# Side-chain changes in a minibinder against a mitochondrial translocase subunit

A lone tryptophan marked the binding site, lying on a helix between a run of hydrophobic side chains and a loop with two consecutive prolines. It belonged to the target, a mitochondrial import inner membrane translocase subunit from Rhabditida, against which variants of a 94-residue helical minibinder were ranked. All structures and effects came from computation, and none was measured experimentally.

Target sequence: MEGDPQLARFLAALQTETQRQKFTEQVHTLTSRCWEVCLGDSRPPSKLDSKTSTCLQNCVNRMIDASNFMVEHLQKMEKNLGQ

Starting binder: SIEKVFDAILSFIKKYAEDEGVSDKDIEAIIELFKKLLKVAKKYKGKDKSKKIKEQIELINKFPEKVKKDGDDELAKIVYKLIIIYLLLMKLLN

Structure prediction before any mutation:
Amino acid sequence: MEGDPQLARFLAALQTETQRQKFTEQVHTLTSRCWEVCLGDSRPPSKLDSKTSTCLQNCVNRMIDASNFMVEHLQKMEKNLGQ
Amino acid sequence: SIEKVFDAILSFIKKYAEDEGVSDKDIEAIIELFKKLLKVAKKYKGKDKSKKIKEQIELINKFPEKVKKDGDDELAKIVYKLIIIYLLLMKLLN
Repeated sequence: MEGDPQLARFLAALQTETQRQKFTEQVHTLTSRCWEVCLGDSRPPSKLDSKTSTCLQNCVNRMIDASNFMVEHLQKMEKNLGQ
Repeated sequence: SIEKVFDAILSFIKKYAEDEGVSDKDIEAIIELFKKLLKVAKKYKGKDKSKKIKEQIELINKFPEKVKKDGDDELAKIVYKLIIIYLLLMKLLN
């Protein structure tokens, strides 16, 4: 897009309904899990403190390390992007 | 390049917010926030991770003052979900 074919291919891969839906569902699953772990059943805070930010970053890292699907999908996208 | 990755992240965030039904005005403010977060990420790439995290938290905490106040729990939930998505994409695309 707009002079970069690697970016255009990445955006097109996220634009197909099947690929986008599958990736979005995986993102929703990870987001819901880290929300529960770090924010729980409390109201969203009006201010993000350092403890919550660290919890979210650690949760994302743990979930990515444990999730074969997310790693596998991004490796496929990296190949398509030429990275 | 890193710029291609950042553009892709911003496009995904924008589309996600649109699909969640966020107003155009709020989407514009969200994109501005994440543009600033990405600039901080670029500034500290391969450097002091603690300074990167601290500066990103400061930017996030200014966001409710720009768009919504306390008491808009639905927008706040969307923003925190977008922050998680941002962290995911930054980890996986870098």

Each mutant was made from, and compared with, the best design up to that point, called the parent.

## Lys4Ser and Leu88Ile

Lys4Ser with Leu88Ile was predicted to stabilize the complex greatly. In binder helix 4, Ile88 kept the leucine's contacts with target Val27, Leu30 and Ile64, and exchanged Met70 for Thr31 and Val60. Binder Leu92 also gained target Phe23. Position 4 made no lasting contact in either form, so a better fit of the β-branched isoleucine seemed the likelier cause, although it was not tested alone. Both changes were carried forward.

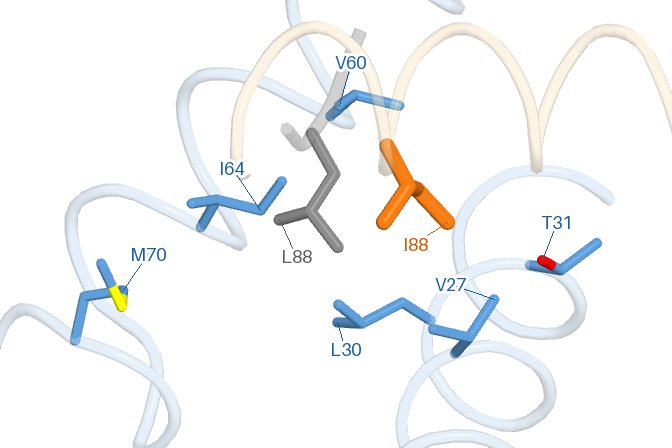
Leu88Ile among target Val27, Leu30, Thr31, Val60, Ile64 and Met70, with the old side chain gray, the new one orange and target residues blue. Only one of the repeated predictions is pictured each time, with dashes for its possible hydrogen bonds; the text counts only contacts that most of the models share.

## Ile84Leu, Lys91Arg and Leu93Met

Predicted binding was sharply reduced by Ile84Leu, Lys91Arg and Leu93Met. In the parent, these helix 4 residues met the target through Ile84 on Thr31, Cys34, Trp35 and Leu56, Lys91 in a salt bridge with Asp65, and Leu93 on Phe10. Although each change was conservative, the mutant could not be placed reliably, leaving the cause unresolved.

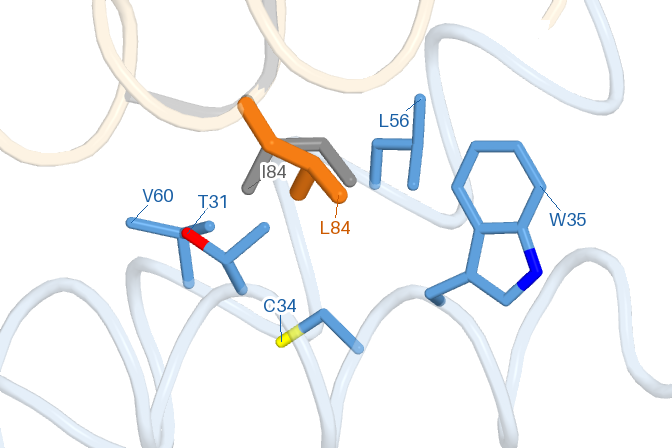
Ile84Leu with target Thr31, Cys34, Trp35, Leu56 and Val60.

## Tyr16Phe, Ile53Glu and Pro64Leu

Together, Tyr16Phe, Ile53Glu and Pro64Leu were predicted to improve binding. Phe16 in helix 1 stayed against target His28. In helix 3, Glu53 only grazed target Gln57, where isoleucine had packed, and Leu64 brushed target Ser46 and Leu48. Binder Tyr80 gained a hydrogen bond to the backbone of that leucine. Removing a proline may have steadied helix 3, but no change was isolated. This mutant became the parent.

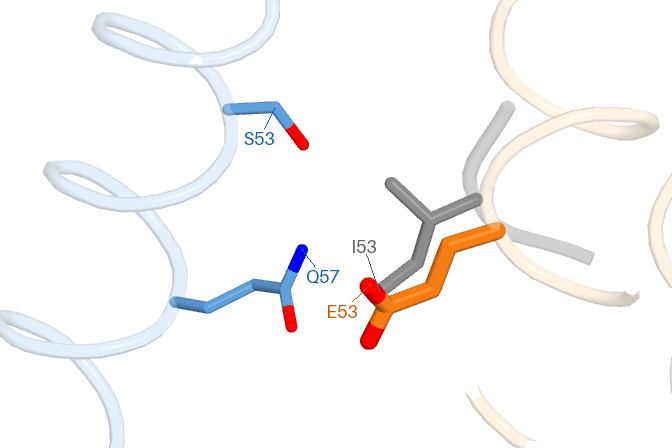
Ile53Glu beside target Ser53 and Gln57.

## Ser4Thr, Phe12Met and Lys77Gly

With Ser4Thr, Phe12Met and Lys77Gly, predicted binding was essentially unchanged. Position 12 in helix 1 traded target Phe23, Thr24 and Val27 for Phe10, Gly77 retained little of the lysine's contact with target Trp35, and Thr4 made only glancing contacts. New packing, including binder Phe16 on target Val27 and binder Lys81 on Trp35, may have compensated. The parent was retained.

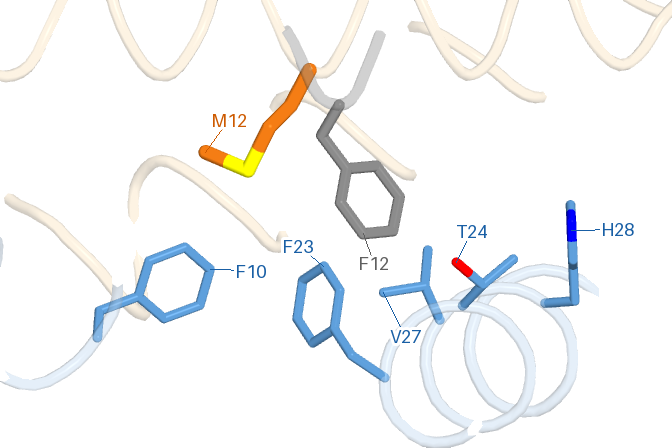
Phe12Met with target Phe10, Phe23, Thr24, Val27 and His28.

## Leu64His, Tyr80Leu and Leu93Ile

The combination of Leu64His, Tyr80Leu and Leu93Ile was predicted to destabilize the complex severely. Tyr80 in helix 4 had lain against target Trp35, Leu39, Pro44, Pro45 and Leu48 while hydrogen bonding to the loop backbone. Leucine, with neither ring nor hydroxyl, kept only Trp35 and Pro45. That loss probably outweighed a new hydrogen bond from His64 to the target Ser46 backbone and the packing of Ile93 on target Leu7 and Phe10.

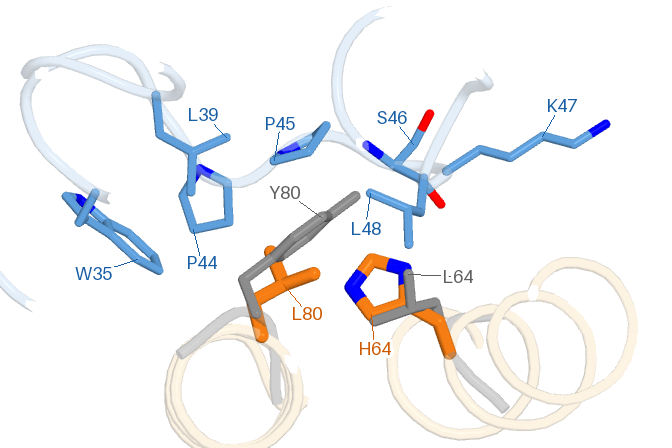
Tyr80Leu and Leu64His with target Trp35, Leu39 and Pro44 through Leu48.

## Lys68Asp and Lys81Pro

Lys68Asp and Lys81Pro were predicted to impair binding. Asp68 still touched target Ser46, and Pro81 kept target Thr31 while adding His28, but the binder shifted and lost contacts with target Thr24, Trp35 and Pro44. Proline lacks a backbone amide hydrogen and may have distorted helix 4.

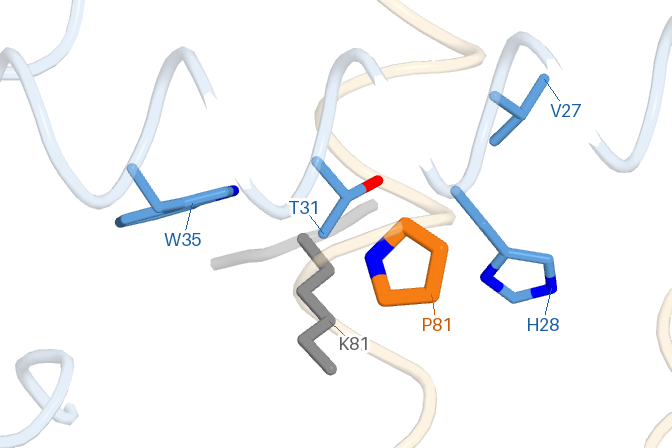
Lys81Pro near target Val27, His28, Thr31 and Trp35.

## Asp73Asn and Leu89Ile

Predicted binding was reduced in the mutant carrying Asp73Asn and Leu89Ile. Neutral asparagine could not maintain the aspartate's salt bridge to target Arg43, and farther along helix 4, position 89 moved from target Phe23 to Phe10. Either loss could have contributed.

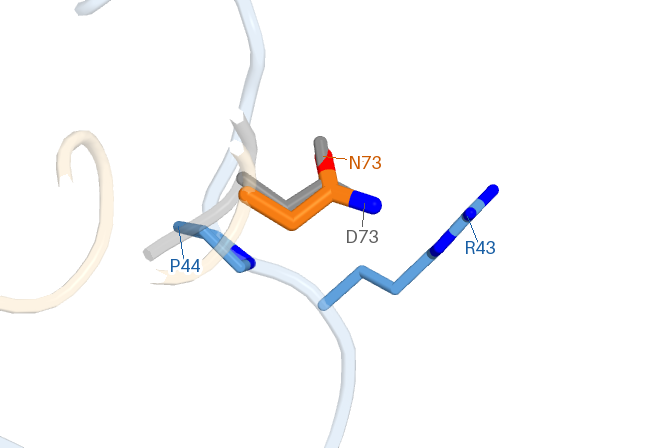
Asp73Asn beside target Arg43 and Pro44.

## Asn61His, Asp73Leu and Ile85Leu

Asn61His, Asp73Leu and Ile85Leu were predicted to impair binding greatly. Binder Asn61, in helix 3, had hydrogen bonded to the backbone of target Leu48, Asp73 had paired with target Arg43, and Ile85 had rested on target Val27 and Thr31. Leucine cannot form a salt bridge, but without a dependable model of the complex the three effects remained uncertain.

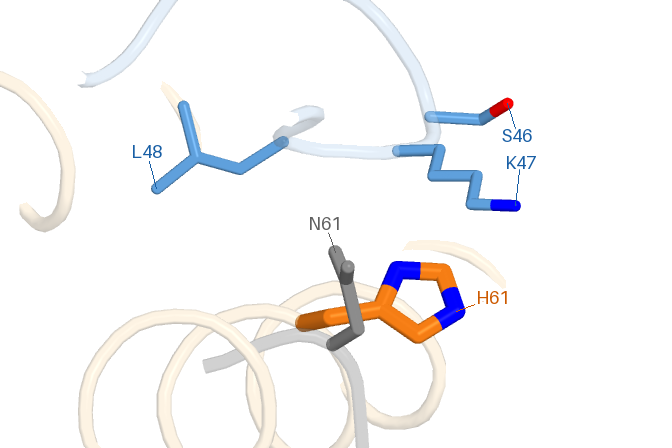
Asn61His with target Ser46, Lys47 and Leu48.

## Ser4Phe, Asn61Phe and Leu87Met

A large destabilization was predicted for Ser4Phe, Asn61Phe and Leu87Met, and no trustworthy bound arrangement emerged. Ser4 had lacked a steady partner, whereas Leu87 had sat against target Leu56, Gln57 and Val60. Phenylalanine at binder position 61 removed the amide suited to the target loop backbone, one plausible cause.

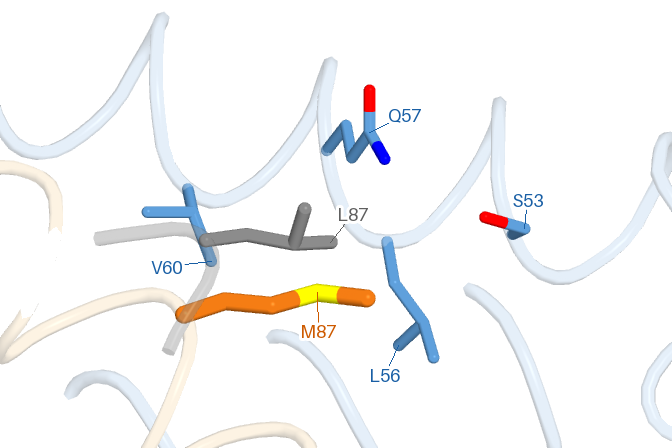
Leu87Met among target Ser53, Leu56, Gln57 and Val60.

## Lys49Asn and Ile60Ala

Lys49Asn with Ile60Ala left predicted binding about the same. In helix 3, position 49 lost a faint contact with target Gln57, and alanine scarcely reached target Leu48, on which Ile60 had packed. Both contacts appeared dispensable, and neither change was kept.

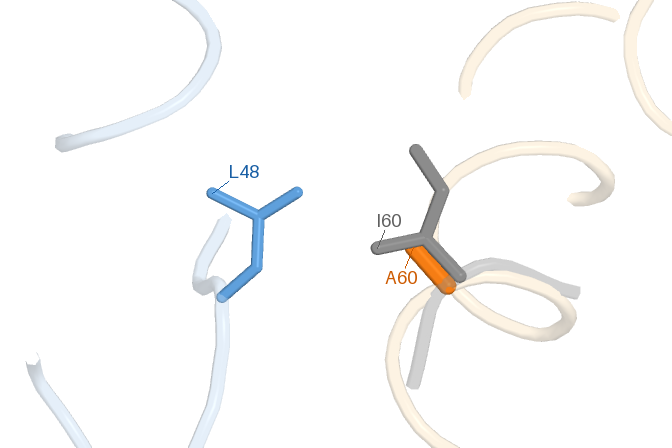
Ile60Ala beside target Leu48.

## Asn61Met and Asp73Gln

The pair Asn61Met and Asp73Gln was predicted to destabilize the complex strongly. Met61 still lay against target Lys47 and Leu48 but made no backbone hydrogen bond, Gln73 lost target Arg43, and the binder shifted. Packing alone apparently could not replace these two polar anchors.

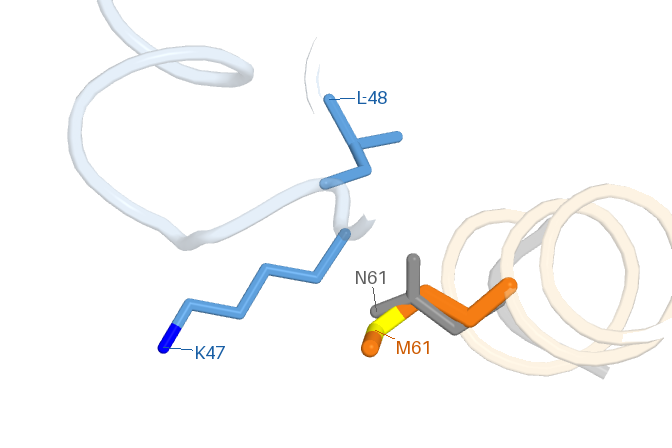
Asn61Met with target Lys47 and Leu48.

## Leu64Glu, Ala76Gln and Leu87Glu

Predicted binding fell steeply with Leu64Glu, Ala76Gln and Leu87Glu. Glu64 had no lasting contact, and Gln76 remained on target Pro44. Glu87 kept target Gln57 and Val60 but lost Leu56, while binder Tyr80 and Ile84 lost target Leu39 and Cys34, respectively. Placing a carboxylate on this largely nonpolar surface was probably costly.

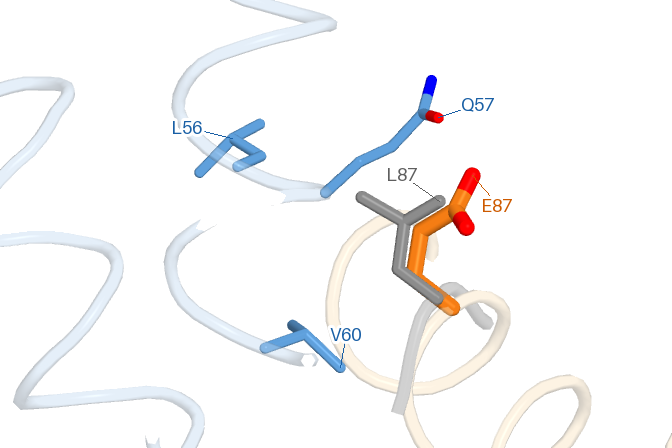
Leu87Glu against target Leu56, Gln57 and Val60.

## Ser1Leu, Glu53Thr and Asp73Trp

Ser1Leu, Glu53Thr and Asp73Trp were predicted to destabilize the complex. Binder positions 1 and 53 had at most marginal contacts before and after. Trp73 leaned on target Arg43 without pairing with its charge, suggesting that aromatic bulk was a poor substitute for the salt bridge.

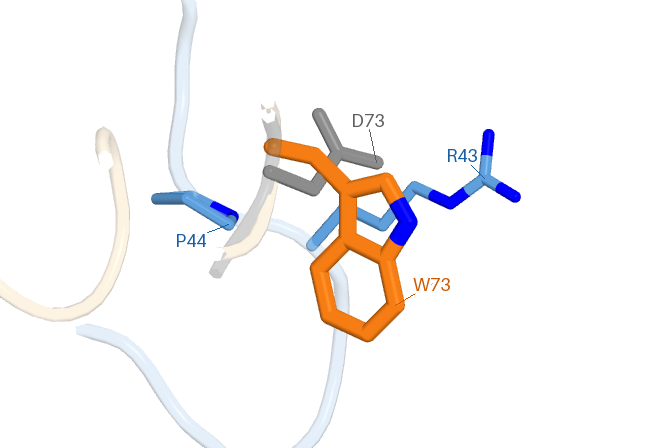
Asp73Trp beside target Arg43 and Pro44.

## Ile57Lys and Lys68Ala

Predicted binding was improved by Ile57Lys and Lys68Ala, both in helix 3. Lys57 replaced packing on target Ser53 with a hydrogen bond to target Ser50, and Ala68 preserved the contact with target Ser46. An amine may suit this serine-rich edge better than a hydrocarbon, although the alanine's share was unknown. Both changes passed into the new parent.

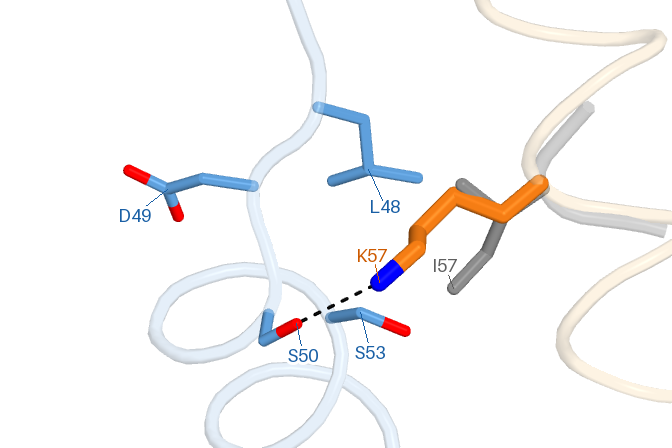
Ile57Lys with target Leu48, Asp49, Ser50 and Ser53.

## Lys77Val and Tyr80Gln

Lys77Val combined with Tyr80Gln was predicted to impair binding. Val77 kept target Trp35 and added Pro44. Gln80 retained Trp35 and a hydrogen bond to the target Pro45 backbone, but gave up the tyrosine's contacts with Leu39, Pro44, Lys47 and Leu48. The salt bridge of binder Asp73 also disappeared. Glutamine seemed to reproduce only part of the tyrosine's role.

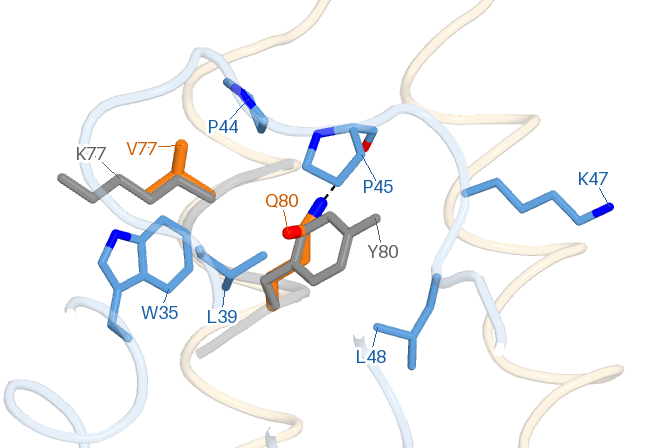
Tyr80Gln and Lys77Val with target Trp35, Leu39, Pro44, Pro45, Lys47 and Leu48.

## Leu64Ile, Lys81Tyr and Ile84His

For Leu64Ile, Lys81Tyr and Ile84His, predicted binding was greatly reduced, and the binder's placement was uncertain. Leu64 had been peripheral, and Lys81 had touched target Thr31. A polar histidine may have fitted poorly where Ile84 had nestled against target Cys34, Trp35 and Leu56, though crowding by Tyr81 was also possible.

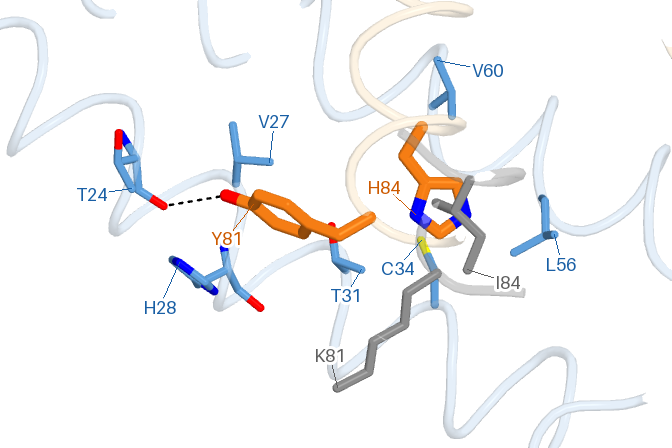
Ile84His and Lys81Tyr with target Thr24, Val27, His28, Thr31, Cys34, Leu56 and Val60.

## Asn61Tyr and Leu89Glu

Asn61Tyr and Leu89Glu were predicted to impair binding severely. No reliable complex was obtained, but the parent suggested two liabilities: a bulky ring replaced the asparagine bonded to target Leu48, and a charge replaced the leucine lying on target Phe23.

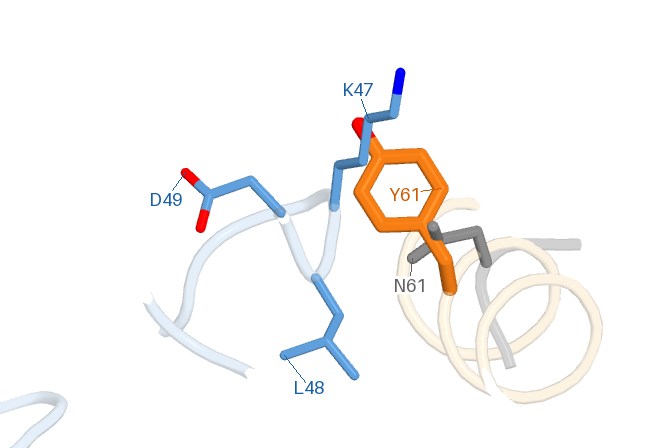
Asn61Tyr, laid onto the parent's pose, with target Lys47, Leu48 and Asp49.

## Phe12Ile and Ala76Met

Phe12Ile with Ala76Met reduced predicted binding. Phe12 had spanned target Phe23, Thr24, Val27 and His28, whereas isoleucine only skimmed Phe23. Met76 stayed on target Pro44, which binder Asp73 ceased to touch. Because the earlier mutant containing Met12 had tolerated loss of the ring, that loss alone did not clearly explain the result.

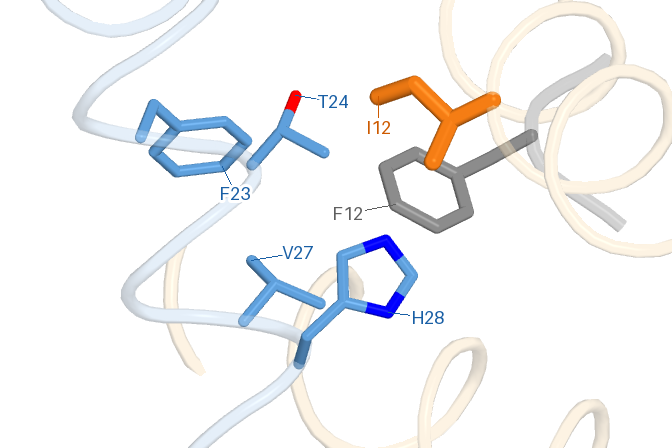
Phe12Ile with target Phe23, Thr24, Val27 and His28.

## Lys77Tyr, Ile88Trp and Leu92Trp

Lys77Tyr, Ile88Trp and Leu92Trp were predicted to destabilize the complex greatly. Tyr77 remained on target Trp35, and Trp88 added target Phe23 and Ile64, but Trp92 abandoned those two residues and Phe69 for target Gln6. Binder Ile84 lost Trp35, and Tyr80 lost its hydrogen bond to target Leu48. The large indoles probably kept helix 4 from seating as before.

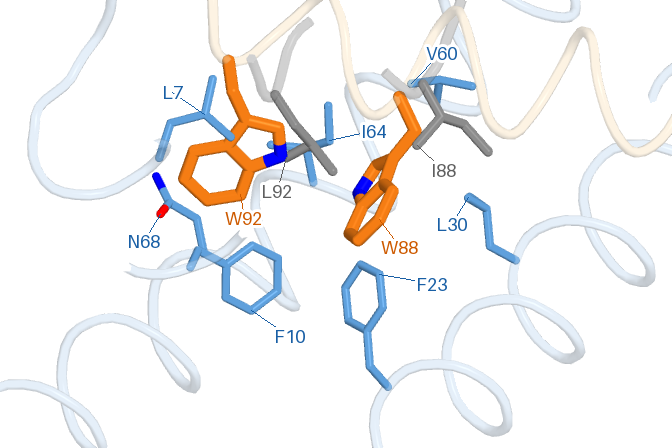
Ile88Trp and Leu92Trp with target Leu7, Phe10, Phe23, Leu30, Val60, Ile64 and Asn68.

## The resulting design and the preferences of the site

The best design was the mutant that added Ile57Lys and Lys68Ala to the inherited Lys4Ser, Tyr16Phe, Ile53Glu, Pro64Leu and Leu88Ile. Its interface was modelled with confidence, and its predicted binding was far better than that of the starting binder.

Final binder: SIESVFDAILSFIKKFAEDEGVSDKDIEAIIELFKKLLKVAKKYKGKDKSKKEKEQKELINKFLEKVAKDGDDELAKIVYKLIIIYLILMKLLN

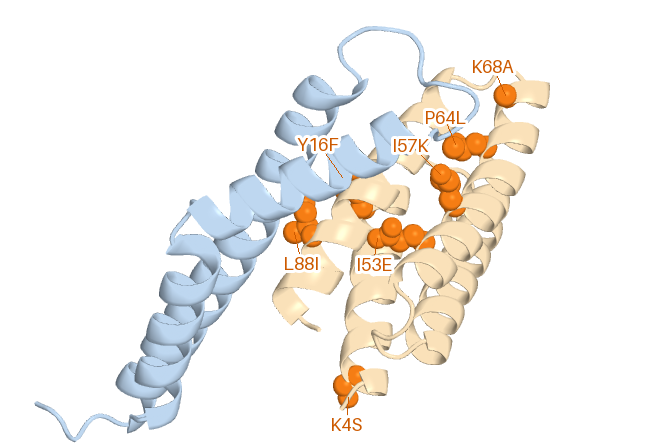
The final complex, with the target pale blue, the binder pale orange and side chains that differ from the start as orange spheres.

The predictions favored an interface carried by binder helix 4. Tyrosine at position 80 supplied both a ring for target Trp35 and the neighboring prolines and hydrogen bonds for the loop backbone. Medium-sized aliphatic residues, isoleucine at 84, 85 and 88 and leucine at 87, 89 and 92, covered the hydrophobic faces of the target helices, supported by Phe12 and Phe16 from helix 1.

Around this core, the predictions favored specific polar partners: binder Asn61 for the target Leu48 backbone, Asp73 for target Arg43 and Lys57 for target Ser50, with Lys91 paired to target Asp65. Binder positions 49 and 60 appeared tolerant. Disfavored mutants included those that replaced binder Asn61, Asp73 or Tyr80, altered Ile84, put a charge at 87 or 89, placed tryptophans at 88 and 92, or introduced proline into helix 4. Since every mutant combined changes, each of these single-position preferences remained an inference.